Client: How does a nanobody grip a surface where exposed leucines and prolines lie among charged side chains and open loop backbone? That is the problem posed by this glyoxalase-like domain protein from Alphaproteobacteria.

The target is: MLKGAVLYAKSLENLTQFYLQIGGQITDERKGEFSAITNRGSELIILQAPSEIASQIVINDPPAIRSATPLKLILETSSIEDTLHEILKFGGRPVPGAKLWKFRQYLVQDIVDPEGNVVQLWQSE

The starting nanobody is: QVKLQQSGGGLVQPGGSLRLSCAASESITGDYLVGWYRQAPGNQRELVATISSDGRALYADSVKGRFTISRDNAKNTVYLQMNNLEPGDTAVYYCNLEILQPTGTVDGYWGQGTQVTVSS

Here is the predicted structure of the unmutated complex.
């Protein structure tokens, strides 16, 4: 079954810091190459994009939102409200127009990471 | 296109208050996010407060409890009330408006910036 996800980063350091601050824990890393981050068993592998590719990526201010990507990471949180406040200082923000909504036993909210990736926060009700 | 006109900055003593305004040139309907950013000399621009189209406000820890974001829909204006100002709040403050279009595209607009200086 699904073991985890791989996320390519223009800046490994910036993305790693963001996901750590919103509830992730590093389980393995190699400077300049990757960070492995977990929260309760699921694993996110953040990979430094090769320099040829990374040099072509432009991160706007604020980061342009990658709203056309047909995939979203899901991160569990004990409090969407607290997480929404925390992401501001680490280069994140809510997706414009994203609302708090229910799916099964979860509250759900879309956010944007520091490189414009859309991520869903899930909070158990 | 939407234009954002800012006002309300200035010089104030520590412990003082200012209210910043960000007026949109037209009524904004649908899904949007307004963010107040600030940039001190030599620093990167930082997001300190947001308000979304549903009225939900968020604050960075550095300003929480001191700043309040609000909006007046009749005037198409968003406000940042800044209380108990500290020298570390000295910066140029910018409002940013992001509008989610039905196509999924997000359009962004910046205000011109307003200087806030906290000095004795």

Consultant: It has to cover the greasy parts while giving polar groups suitable partners. All structures and outcomes here reflect a computed view of the interface, not a laboratory measurement. Residues are numbered sequentially along each chain, not by an antibody scheme.

Client: Would L58V, in CDR2, disrupt binding?

Consultant: No, it is predicted to enhance binding. Binder Leu58 lies against the target's helical Leu84 and His85 and its loop residue Pro94. Valine keeps the first two and trades Pro94 for target Leu88, while binder Leu47 gains target Arg93. A shorter side chain may sit more comfortably against this helix. This variant becomes the working design.

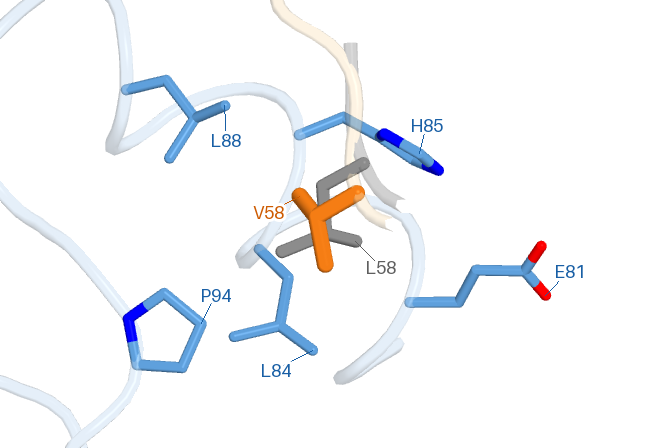
L58V near target Leu84, His85, Leu88 and Pro94, with the old side chain gray, the new one orange and target residues blue. Throughout, dashed lines are the polar contacts of just the one model drawn; the discussion ignores those that don't recur across predictions.

Client: Would you keep S52L, also in CDR2, or drop it?

Consultant: Keep it; predicted binding improves. Binder Ser52 has no lasting contact, whereas leucine reaches target Pro94, whose ring suits a nonpolar partner. Binder Thr50 also settles onto Pro94, binder Arg56 meets target Leu100, and binder Tyr32 forms a backbone hydrogen bond with target Gly97. These gains seem to outweigh losing the new Leu47 contact. S52L joins the working design.

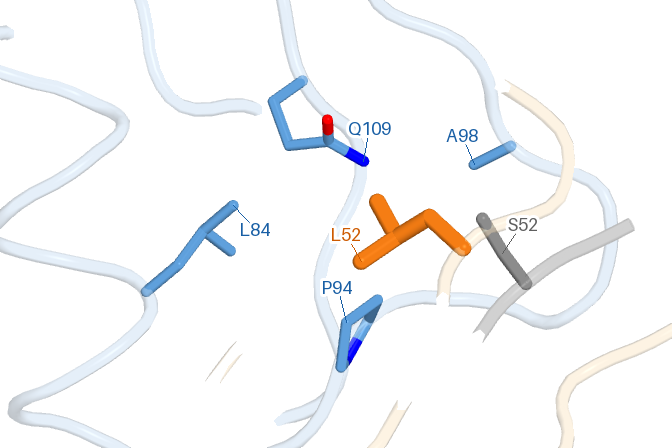
S52L with target Leu84, Pro94, Ala98 and Gln109.

Client: Predict the consequence of R56G/V58L/V106N for target engagement.

Consultant: Weaker engagement is expected, so the working design stays. Glycine gives up binder Arg56's hydrogen bond to target Gln109 and its contact with target Leu100. Binder position 58 returns to the leucine that fared less well before. In CDR3, Asn106 keeps valine's contact with target Ile65 and adds a hydrogen bond to its backbone. The CDR2 changes are plausible causes, but this trial cannot separate them.

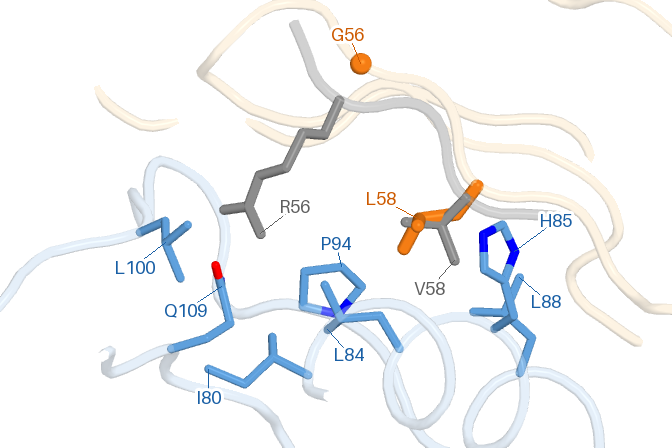
V58L and R56G with target Leu84, His85, Pro94, Leu100 and Gln109.

Client: Imagine a version differing from the working design only by S53G. How would its affinity compare?

Consultant: Predicted affinity is comparable, and the mutation is not adopted. Binder Ser53, in CDR2, only grazes target Gly97 and Lys99, so glycine has little to lose. Nearby contacts shuffle, with the backbone bond to Gly97 passing from binder Tyr32 to Asp31.

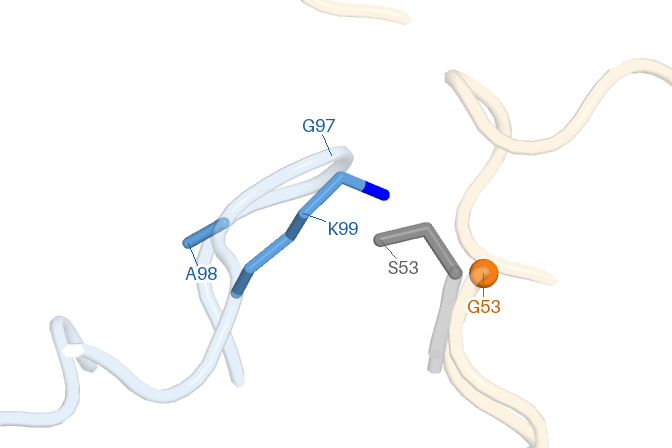
S53G with target Gly97, Ala98 and Lys99.

Client: If T50Y/S53T/G104H were adopted, would it be worth keeping?

Consultant: No, modelled binding declines. Binder Tyr50 keeps threonine's contact with target Pro94 and adds Leu88. Binder Thr53 remains peripheral, and His104 in CDR3 preserves glycine's backbone bond to target Ser67. Framework Lys64 loses touch with target His85. The extra bulk may fit poorly, but the contacts offer no clear explanation.

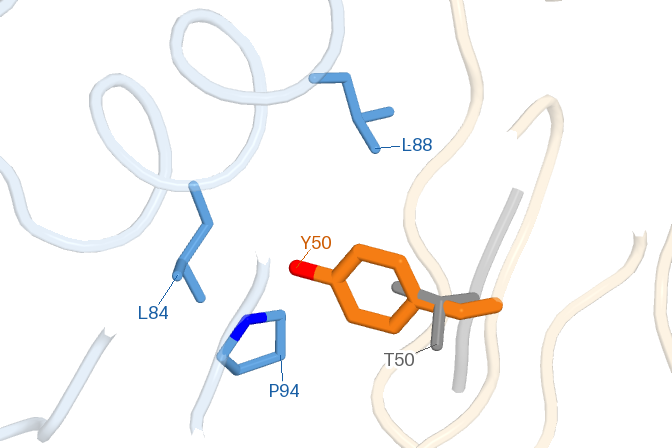
T50Y with target Leu84, Leu88 and Pro94.

Client: Claim: the R56I variant and the working design bind about equally. True or false?

Consultant: False; the variant is predicted to bind far worse. Binder Arg56 reaches from CDR2 to hydrogen-bond with Gln109 on a target strand and rest against target Leu100. Isoleucine, shorter and without a side-chain donor, holds neither. As this mutation comes alone, it suggests that arginine's reach and polar tip matter. Arginine stays.

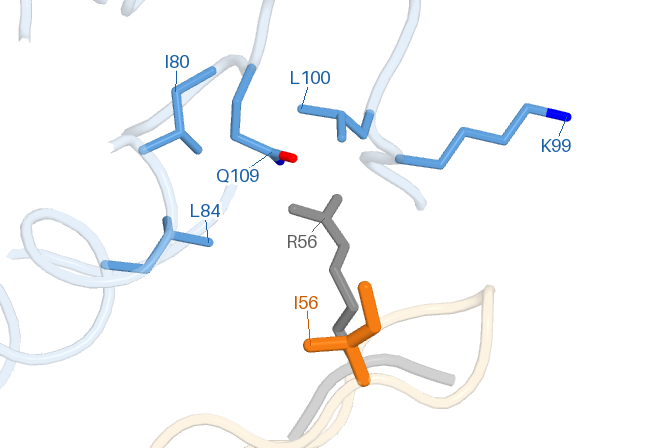
R56I with target Ile80, Leu84, Lys99, Leu100 and Gln109.

Client: Would D31P/T50N/L100Y disrupt binding?

Consultant: Yes, predicted binding falls sharply, and the set is dropped. In CDR1, Pro31 still touches target Gly97 but lacks aspartate's charge and backbone NH. Binder Asn50 merely skims the Pro94 that threonine rests against. In CDR3, Tyr100 meets target Ser67, where leucine only brushed target Pro96. Looser packing or a constrained CDR1 could be responsible; no single mutation can be blamed.

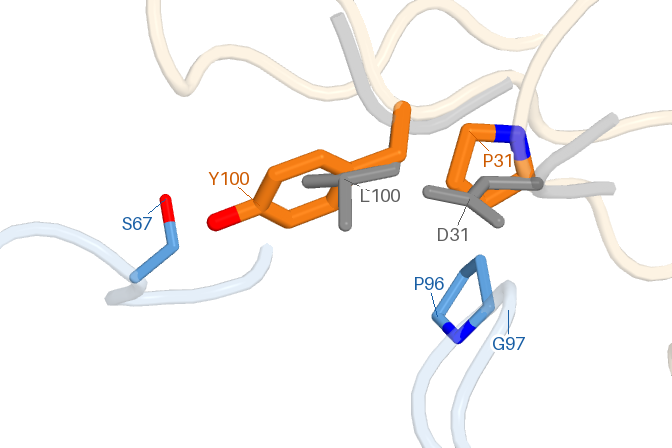
D31P and L100Y with target Ser67, Pro96 and Gly97.

Client: Would you keep L52E or drop it?

Consultant: Drop it; expected binding suffers badly. Binder Glu52 gains a hydrogen bond to the backbone of target Gly97 but abandons Pro94. The contacts that binder Tyr32, Thr50 and Arg56 gained with leucine disappear too. One hydrogen bond apparently cannot repay the lost packing and the cost of placing a charge beside a nonpolar patch.

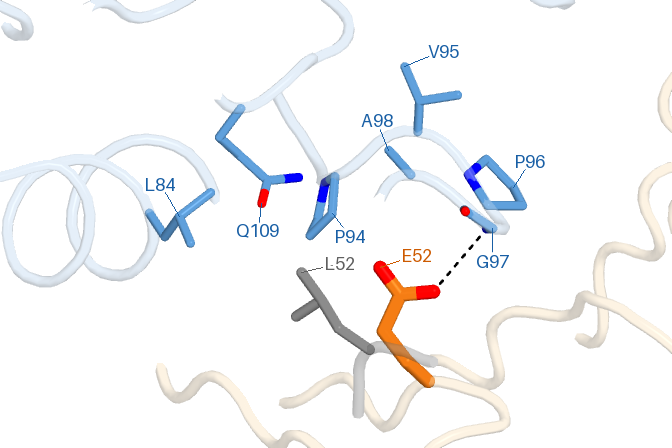
L52E with target Leu84, Pro94, Gly97 and Gln109.

Client: What do you predict for engagement with V58S/P102D/G108S?

Consultant: Probably stronger engagement, making this the working design. Binder Ser58 keeps target Leu84 and His85 while releasing Leu88. In CDR3, position 102 has no persistent contact before or after, and Ser108 newly brushes target Pro62.

Elsewhere, binder Arg56 exchanges its target Leu100 contact for a hydrogen bond to the backbone of target Ala98, and binder Thr50 leaves Pro94. Binder Asn96 meets target Pro62, and binder Trp110 bonds to the backbone of target Asp61. The nanobody may be seated slightly differently, though the credit belongs to the set.

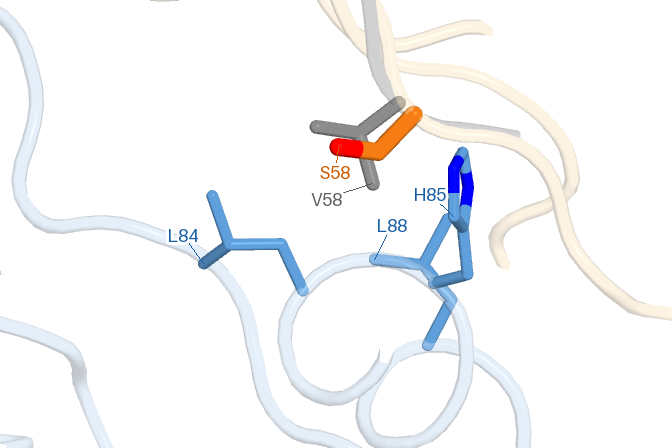
V58S with target Leu84, His85 and Leu88.

Client: Suppose the only difference is S58L. How would affinity compare?

Consultant: Predicted affinity is much lower, so serine stays. Leucine touches more, adding target Leu88 and Pro94 to Leu84 and His85. Yet the newly gained contacts of binder Arg56, Asn96 and Trp110 all vanish. I infer that bulk here props the nanobody out of its better seating, consistent with valine's earlier advantage over leucine.

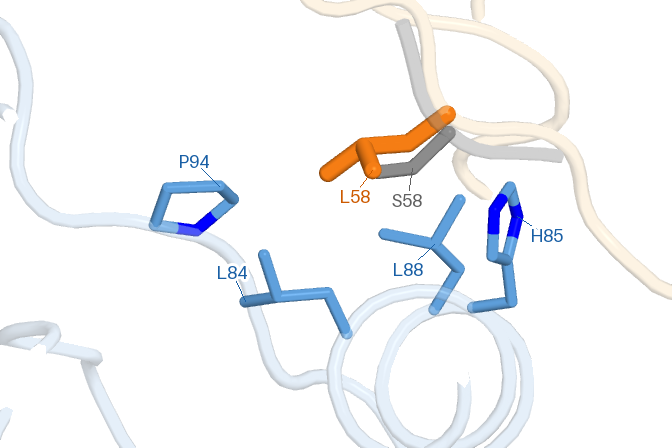
S58L with target Leu84, His85, Leu88 and Pro94.

Client: Would S58D be worth keeping?

Consultant: No, computed binding declines steeply. Binder Asp58 hydrogen-bonds to target His85 and its backbone and touches Leu88, but loses serine's contact with Leu84. The binder's own Asp61 gains a salt bridge to target Lys89, while Trp110 loses its bond to target Asp61. Small size is apparently not enough: a carboxylate among these leucines may be too costly to strip of water.

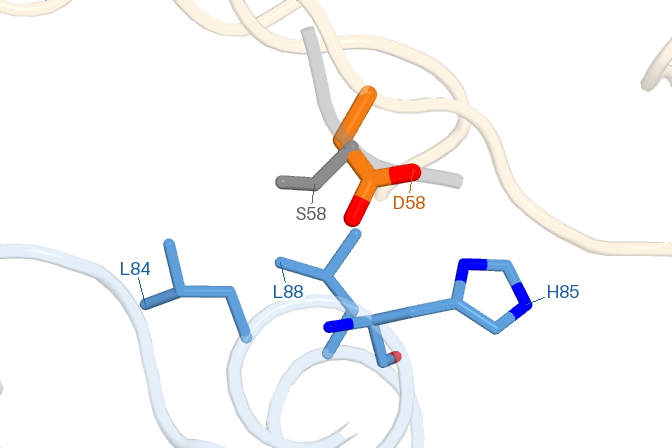
S58D with target Leu84, His85 and Leu88.

Client: Claim: the L100D variant and the working design bind about equally. True or false?

Consultant: True, the prediction is about equal, and the working design is unchanged. At binder position 100, leucine and aspartate both only skim target Pro96, though binder Val106 gains a contact with that proline. This position probably stays exposed enough to tolerate a charge.

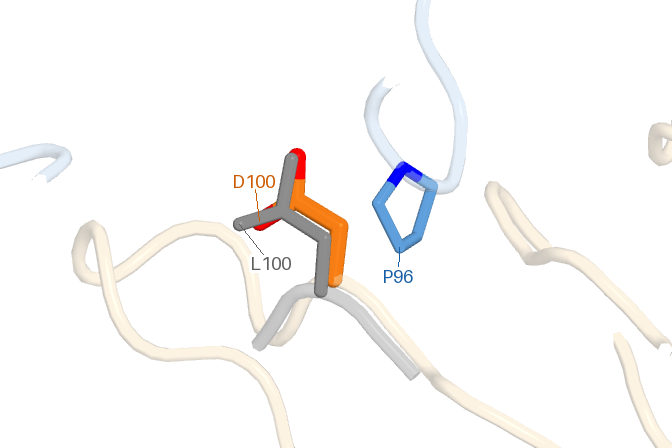
L100D with target Pro96.

Client: Would L33F/L52Q/Y59F disrupt binding?

Consultant: Yes, binding is predicted to weaken, so none is carried forward. Each replacement keeps its predecessor's partners: binder Phe33 in CDR1 covers target Arg93, Pro94 and Pro96, Gln52 touches Pro94, and Phe59 retains the backbone bond to target His85. However, the contacts of binder Arg56 with target Ala98, Asn96 with Pro62, and Trp110 with Asp61 are lost, as Arg56 returns to target Leu100. A bulkier 33 or a more polar 52 might shift the fit, but neither is isolated.

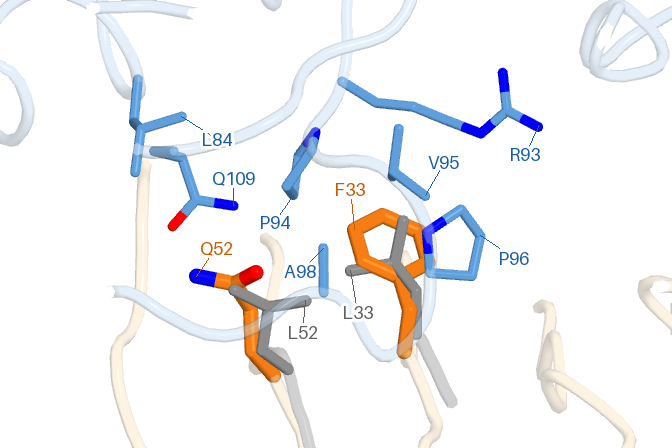
L33F and L52Q with target Arg93, Pro94, Pro96 and Gln109.

Client: Keep D31L or drop it?

Consultant: Drop it; predicted binding is far poorer. Binder Asp31 rests on target Gly97 and forms a salt bridge with Lys99, which leucine cannot do. The variant has no reliably modelled binding arrangement, so its contacts are unknown, but losing that charge pairing is a reasonable explanation.

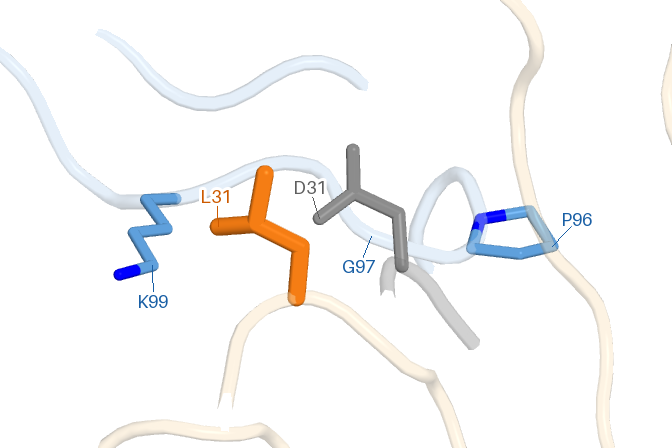
D31L with target Pro96, Gly97 and Lys99.

Client: Predict the consequence of Y32L/L100F/S108W.

Consultant: Probably much weaker engagement, so this set is left out. Beforehand, binder Tyr32 bonds through its backbone to target Gly97, while binder Leu100 and Ser108 lightly touch target Pro96 and Pro62. The variant cannot be placed with confidence. Tryptophan might crowd the Pro62 loop, or removing tyrosine might reshape CDR1, but both are conjectures.

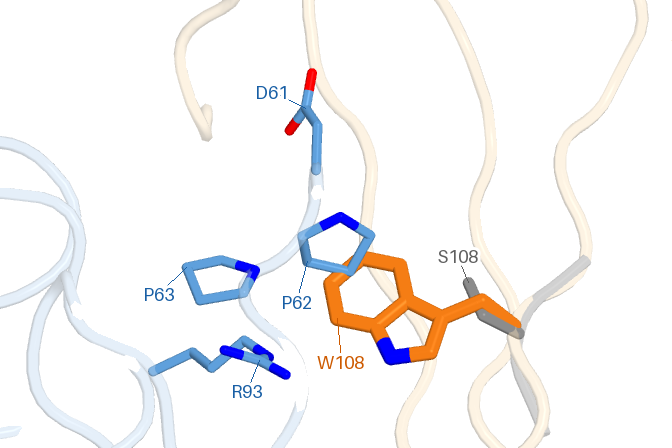
S108W, with the variant laid onto the earlier design's pose, near target Asp61, Pro62, Pro63 and Arg93.

Client: Which design comes out best?

Consultant: The one carrying S52L/L58S/P102D/G108S relative to the start. It is predicted to bind far better than the starting nanobody, with a confidently modelled interface.

Its sequence is: QVKLQQSGGGLVQPGGSLRLSCAASESITGDYLVGWYRQAPGNQRELVATILSDGRASYADSVKGRFTISRDNAKNTVYLQMNNLEPGDTAVYYCNLEILQDTGTVDSYWGQGTQVTVSS

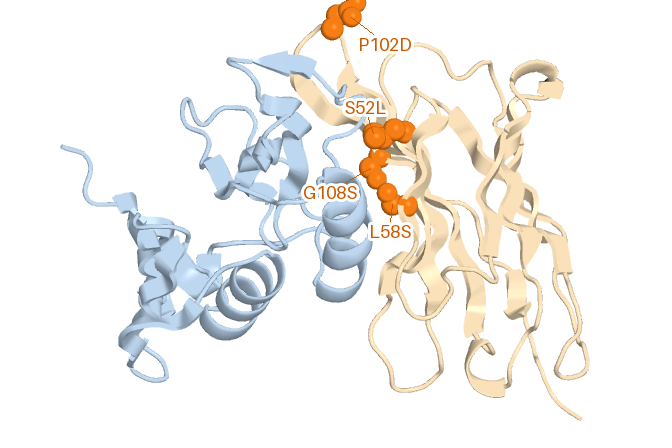
The whole final complex, with the target pale blue, the binder pale orange and side chains that differ from the start as orange spheres.

Client: So what does this target want from a binder?

Consultant: The predictions favor nonpolar cover over target Pro94, from leucines at binder positions 33 and 52, and a small, uncharged residue at binder 58 against target Leu84 and His85. Around these they favor well-matched polar partners, notably binder Arg56 reaching target Gln109 and the Ala98 backbone, and binder Asp31 pairing with target Lys99. Binder Glu98 also pairs with target Arg93, and binder Asn96 and Trp110 meet the target's Pro62 loop, though those three are never varied.

Binder positions 53 and 100 tolerate the single changes tried. The predictions argue against acidic residues at 52 or 58, leucine's bulk at 58, and greasy replacements for Asp31 or Arg56. An added local contact seems of little value when it costs the fit across the rest of the interface.